The target, a STAS domain-containing protein: MTADAGLPILRLGDILISGLLSDLDDTTALRFTDELTTRISDESIRGVILDISRLEIIDSFVARVLMQLAATGRLLGARMIVAGMRPAVAITLSELGLRLTGVQTALNAEQAMELLGWRRPAEAAEEAPHAS

The starting binder, an antibody Fv: VH: EVQLQESGPSLVKPSQTLSLTCSVTGDSTKKKFWSWIRKFPGNKLEYMGYISYDGNTLYHPSLKSRISITRDTSKNQHYLQLSSVTTEDTATYYCANLTLSYWGEGTLVTVSA VL: DIVLTQSPATLSVTPGDSVSLSCRASQSAFVYLHWYQQKSHESPRLLIKYVALLESGIPSRFSGSGSGTDFTLSINSVETEDFGMYFCQQTQNFPRTFGGGTKLEIK

The two are predicted to dock like this:
Amino acid sequence: MTADAGLPILRLGDILISGLLSDLDDTTALRFTDELTTRISDESIRGVILDISRLEIIDSFVARVLMQLAATGRLLGARMIVAGMRPAVAITLSELGLRLTGVQTALNAEQAMELLGWRRPAEAAEEAPHAS
Amino acid sequence: EVQLQESGPSLVKPSQTLSLTCSVTGDSTKKKFWSWIRKFPGNKLEYMGYISYDGNTLYHPSLKSRISITRDTSKNQHYLQLSSVTTEDTATYYCANLTLSYWGEGTLVTVSA
Amino acid sequence: DIVLTQSPATLSVTPGDSVSLSCRASQSAFVYLHWYQQKSHESPRLLIKYVALLESGIPSRFSGSGSGTDFTLSINSVETEDFGMYFCQQTQNFPRTFGGGTKLEIK
Repeated sequence: MTADAGLPILRLGDILISGLLSDLDDTTALRFTDELTTRISDESIRGVILDISRLEIIDSFVARVLMQLAATGRLLGARMIVAGMRPAVAITLSELGLRLTGVQTALNAEQAMELLGWRRPAEAAEEAPHAS
Repeated sequence: EVQLQESGPSLVKPSQTLSLTCSVTGDSTKKKFWSWIRKFPGNKLEYMGYISYDGNTLYHPSLKSRISITRDTSKNQHYLQLSSVTTEDTATYYCANLTLSYWGEGTLVTVSA
Repeated sequence: DIVLTQSPATLSVTPGDSVSLSCRASQSAFVYLHWYQQKSHESPRLLIKYVALLESGIPSRFSGSGSGTDFTLSINSVETEDFGMYFCQQTQNFPRTFGGGTKLEIK
């Protein structure tokens, strides 16, 4: 087992999409932060979607890492959208007195994509002038 | 692969403007943020600031009134200007990417009458 | 600003020794603390990110630990190529700041 098994960060146009692993220990959270920050700084990124639908609980360490990541993304000009936050996680953030300043939330990754103005290829093709 | 190279005058007189160029080669990705860092005699490092692909800048507060970082994307170059220099601005100047994982070779600039 | 104080200023060792370099922050840097090496006539080289994450291509004899205000860079069995300056850097708060460095030299 290696600690450098990275989280997949998918790119669609100028949007990055990544889901948090269910086993969020301190090292994994830091590797994720490093990888995402590197991608934002090295690519033309206007938006980042963090799908946290698999995150059942959150501790103060991971919460602080996520808040700093959101602040870093905003500083670098990328919109951060957190998708799929479970009620238990939202309650924990509230109890810790933590606010996701400058971060939008969405019900799921699809809604987050819509908030960033991304359209599915099939929908774009249907709006093209009729060829037949 | 990615290579950064600083160039410019090695000697500048007090009260003049220090002007440096960073040339980027071997970058086939669209790297967005470029930094300037300087190292004073006595091994003190100072992060001076960065420029983004949109031309947005962030400057060290102590330099904000004197510093200008600009870019020319068609030449793959970015520039540092530091006005009203004094002997305390004598340092080796480096350009780097935002995360400081790639550094130029550095260029010593001496400010002396 | 977060002030980083490195100690000792100079550390004289024989190749094969194991050493630890200290970096202390004037206020919490949490885990946003990074380490750089600079050999004579070279540019700084990123060694470790986020306290303990080795940069690609860095030998495993380097390691980092700490959090908050106290951080350590460790070198297990120093090699002759390791002599030079070592700097810590924080990115918790703007402006980003560096420590004053520790010189690792041959005894």

HC and LC mark the binder's heavy and light chains, and residues without either prefix belong to the target. Numbering runs sequentially along each chain and follows no antibody scheme.

The site is mostly helical. The LC covers L30 to D34 and F61 to Q68, with a salt bridge from LC K49 to D34, while the HC meets S41, S44, L75 and L76. All structures and binding effects here come from computation, with nothing measured in the laboratory. Each mutant is compared with its parent, the best design up to that point.

## Mutant 1: LC Y32F

What does LC Y32F do to affinity for the target? It reduces the predicted affinity.

In CDR-L1, LC Y32 rests against Q68. Phenylalanine keeps that contact and lacks only the hydroxyl, so the contacts do not explain the loss. The parent stays.

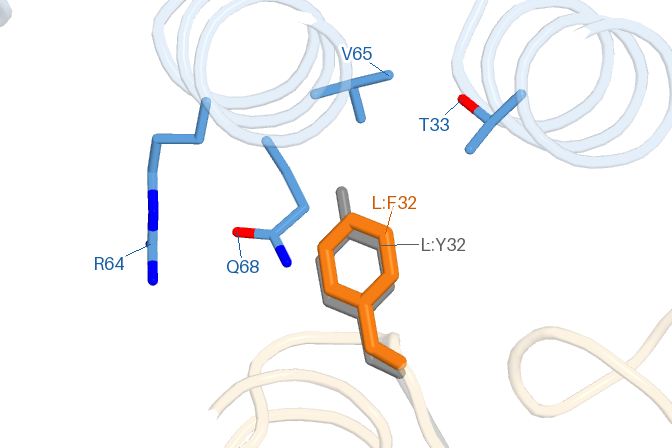
LC Y32F near R64, V65 and Q68, with the old side chain in gray, the new one in orange and target residues in blue. Dashes in these pictures mark polar contacts in a single prediction; only those that persist from model to model count as bonds in the text.

## Mutant 2: LC Y50N

What's the likely effect of LC Y50N? Likely a large loss in computed binding.

This CDR-L2 tyrosine lies across L30, T33 and D34, whereas the asparagine cannot be placed with confidence. A small polar amide probably cannot cover the helix as a broad ring does. The tyrosine is kept.

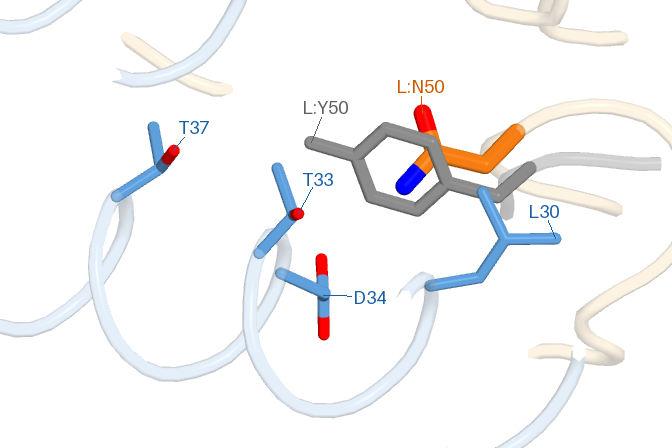
LC Y50N beside target residues L30, T33, D34 and T37.

## Mutant 3: HC Y53H

Does HC Y53H reduce how well the binder holds onto the target? No, the modelled hold becomes firmer.

HC Y53, in CDR-H2, has no lasting contact with the target. Histidine settles against S44 and hydrogen bonds to the backbone of I45, while HC K31 gains a backbone hydrogen bond to S44. The smaller ring, whose nitrogens can donate or accept hydrogen bonds, seems to suit this target loop. This mutant becomes the parent.

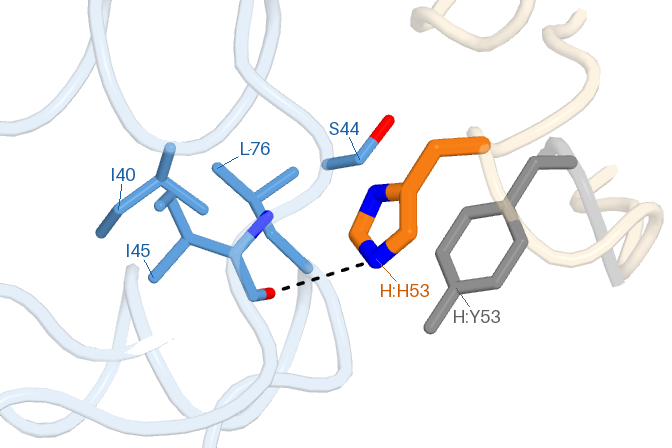
HC Y53H with target residues I40, S44, I45 and L76.

## Mutant 4: HC K32R + HC L98F

Is the interaction likely to be reinforced by HC K32R + HC L98F? Yes, it is predicted to be stronger.

In the parent, HC K32 of CDR-H1 leans on D42, and arginine adds a salt bridge to that contact. In CDR-H3, HC L98 touches S41 and L76, and the larger phenylalanine reaches T37 as well. Meanwhile HC Y50 loses contact with L76, and HC H53 loses its bond to I45.

The charge pair, the broader packing or both may outweigh those losses, but neither replacement is tested alone. Both are carried forward.

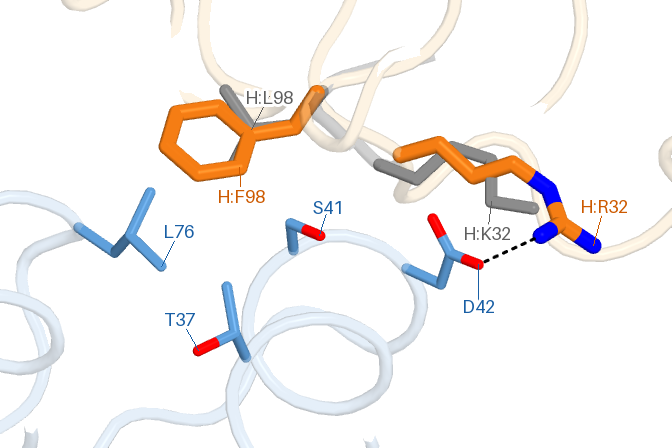
HC K32R + HC L98F with target residues T37, S41, D42 and L76.

## Mutant 5: HC K31R

What does HC K31R do to affinity? It leaves the predicted affinity about where it is.

HC K31, in CDR-H1, touches S44 and sits near the like charge of R11. Arginine keeps the S44 contact, adds a hydrogen bond to it and is no longer close to R11. These changes look helpful, yet bring no clear benefit, and the parent keeps its lysine.

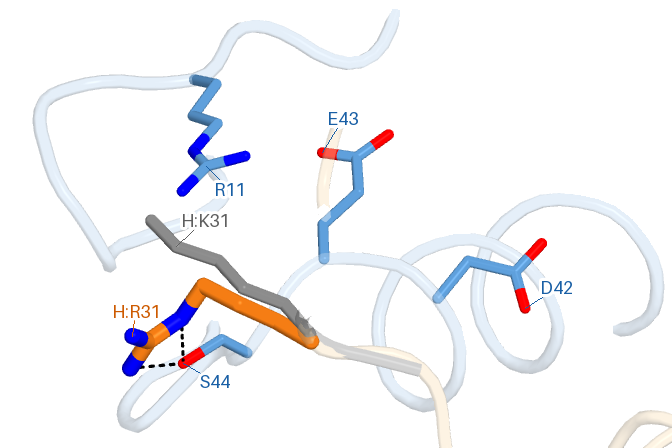
HC K31R with target residues R11, D42, E43 and S44.

## Mutant 6: LC Y50F

What's the likely effect of LC Y50F? A loss in binding is expected.

Phenylalanine covers L30, T33 and D34 just as tyrosine does, so no lost contact accounts for the result. The hydroxyl may suit the polar surroundings of T33 and D34. Taken with the asparagine mutant, this suggests that both the ring and its polar tip matter. The parent stays.

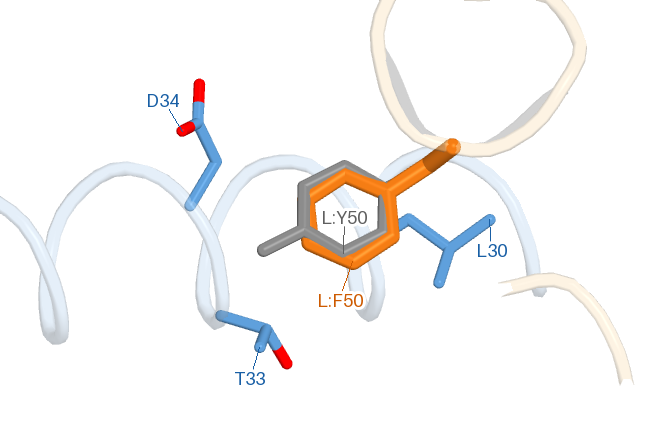
LC Y50F beside target residues L30, T33 and D34.

## Mutant 7: LC Y32N

Does LC Y32N loosen the binder's hold on the target? No, the modelled hold is essentially unaffected.

The ring's packing against Q68 gives way to a hydrogen bond with the same residue. Amides pair readily, so one interaction may make up for the other. The replacement is not adopted.

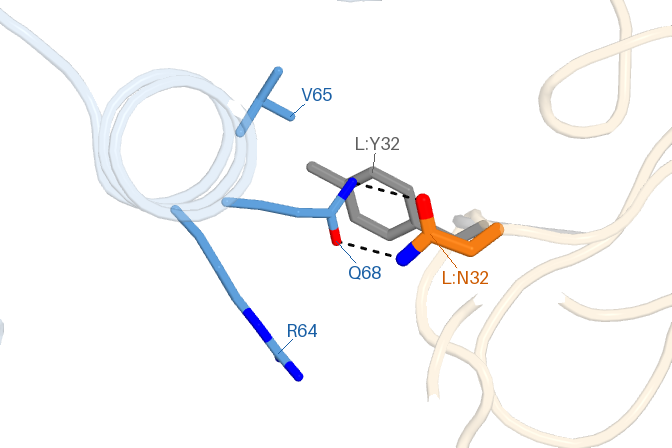
LC Y32N near target residues R64, V65 and Q68.

## Mutant 8: HC F33A

Is the interaction likely to be reinforced by HC F33A? Yes, the computed interaction is reinforced.

HC F33, in CDR-H1, touches S41 and L76, and its backbone hydrogen bonds to the backbone of S41. Alanine gives up only L76. Other residues then gain contacts: HC Y50 with L75, HC S52 with L76 and HC F98 with T72. Removing the bulky ring may let them settle closer to that helix. This mutant becomes the parent.

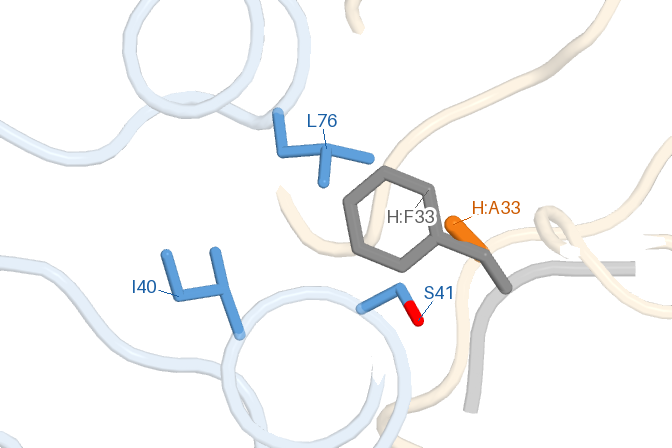
HC F33A with target residues I40, S41 and L76.

## Mutant 9: HC K31R

With HC A33 in place, what does HC K31R do to affinity? Again it leaves the predicted affinity much the same.

Arginine avoids the lysine's close approach to R11, still touches S44, and now bonds to it through both backbone and side chain. Such bonds may gain little if they merely replace bonds to water. The lysine stays.

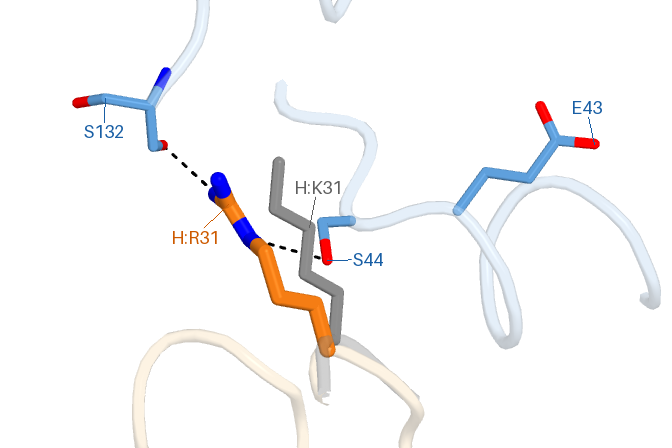
HC K31R near target residues E43 and S44.

## Mutant 10: LC Y32F

What's the likely effect of LC Y32F on the current parent? Likely no real change in computed binding.

Either ring rests on Q68, and elsewhere HC K31 gains a backbone hydrogen bond to S44. The same replacement fares worse in the starting design, so its cost appears to depend on the rest of the interface. It is not carried forward.

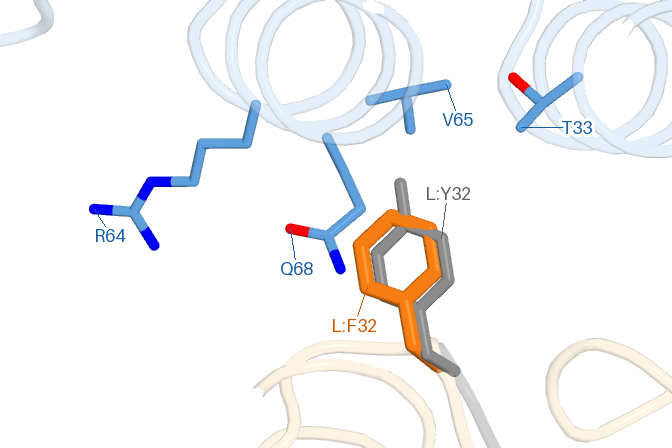
LC Y32F with target residues T33, R64, V65 and Q68.

## Mutant 11: HC Y50F + LC Y50E

Does HC Y50F + LC Y50E reduce how well the binder holds on? Yes, the predicted hold is reduced.

In CDR-H2, phenylalanine still touches L75 but loses the tyrosine's hydrogen bond to its backbone. On the LC, glutamate gives up L30 and T33 and sets a negative charge against D34. Elsewhere, HC K31 trades packing on S44 for a backbone hydrogen bond, HC H53 regains its bond to I45, HC L58 meets L75, and HC F98 loses T37.

Charge repulsion, reduced packing and the missing hydroxyl are all plausible causes, and the two replacements cannot be judged separately. Neither is kept.

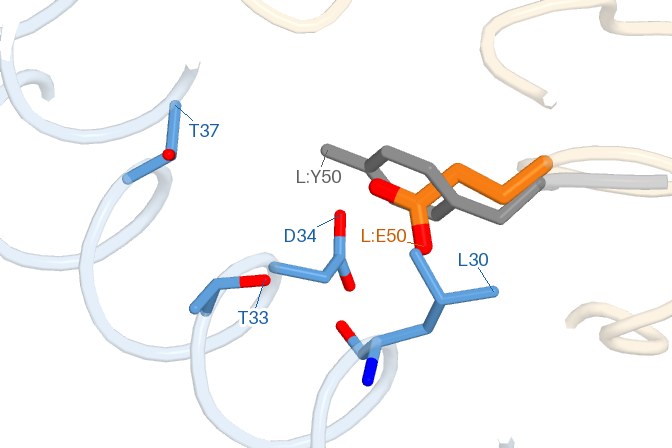
LC Y50E beside target residues L30, T33, D34 and T37.

## Mutant 12: LC L53I

Is the interaction likely to be reinforced by LC L53I? No, it is expected to stay about as it is.

At this CDR-L2 position, leucine and isoleucine both lie against L30 and R31. They are hydrophobic and equal in size, and the difference in branching seems to matter little. The leucine stays.

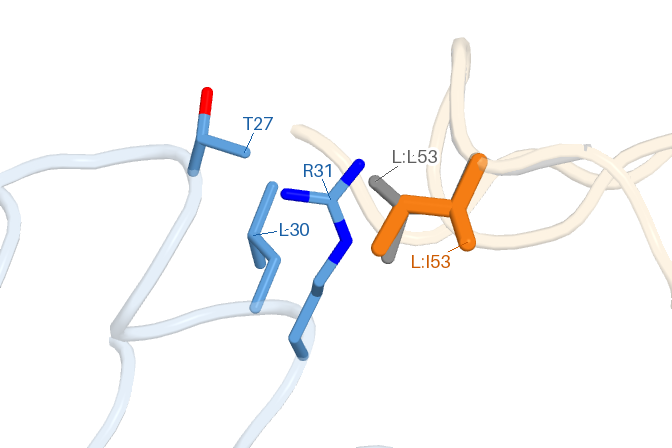
LC L53I near target residues T27, L30 and R31.

## Mutant 13: LC Q92T

What does LC Q92T do to affinity? It makes little difference to the predicted affinity.

This CDR-L3 residue hydrogen bonds to Q68 through its backbone, and threonine does the same. That is probably why the change of side chain is tolerated. The parent is unchanged.

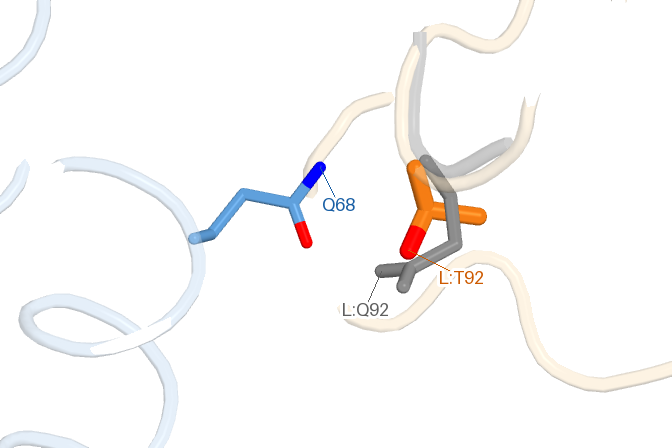
LC Q92T beside target residue Q68.

## Mutant 14: HC Y102E

What's the likely effect of HC Y102E? No real change in binding is expected.

HC Y102, in CDR-H3, only grazes D42, and glutamate makes no lasting target contact, so there seems little to lose. HC K31 exchanges its packing on S44 for a backbone hydrogen bond, and HC H53 bonds to the I45 backbone, with no clear net benefit. The tyrosine stays.

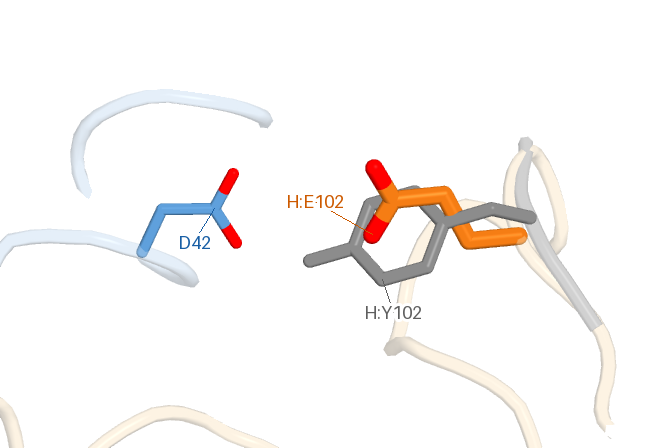
HC Y102E near target residue D42.

## The best design

Mutant 8 is the best overall. It carries HC K32R + HC F33A + HC Y53H + HC L98F with the original LC, and is predicted to bind far better than the starting design, through a confidently modelled interface.

Its sequence: VH: EVQLQESGPSLVKPSQTLSLTCSVTGDSTKKRAWSWIRKFPGNKLEYMGYISHDGNTLYHPSLKSRISITRDTSKNQHYLQLSSVTTEDTATYYCANFTLSYWGEGTLVTVSA VL: DIVLTQSPATLSVTPGDSVSLSCRASQSAFVYLHWYQQKSHESPRLLIKYVALLESGIPSRFSGSGSGTDFTLSINSVETEDFGMYFCQQTQNFPRTFGGGTKLEIK

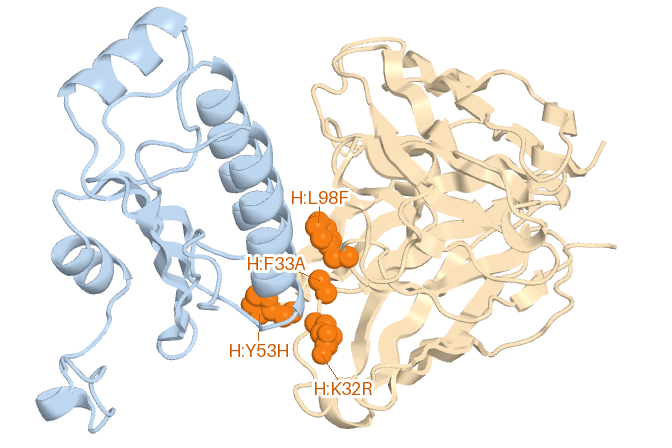
The whole final complex, with the target in pale blue, the binder in pale orange and the side chains that differ from the start as orange spheres.

## What this target wants

On the LC, the predictions favor tyrosine at position 50, spread over L30, T33 and D34. LC F30 on F61, R64 and V65, LC V31 on L30 and F61, and the LC K49 salt bridge to D34 also carry the interface, though none is tested by replacement. There is more latitude at LC 53 and LC 92, and at LC 32 depending on the parent.

On the HC, they favor histidine at 53 beside S44 and a small side chain at 33, where the backbone bonds to S41. Arginine at HC 32, facing D42, and phenylalanine at HC 98, among T37, S41, T72 and L76, are favored as a pair.

The predictions argue against restoring the bulky ring at HC 33 and against removing the ring or hydroxyl of LC Y50. Less certainly, they also disfavor an acidic side chain at LC 50, next to D34.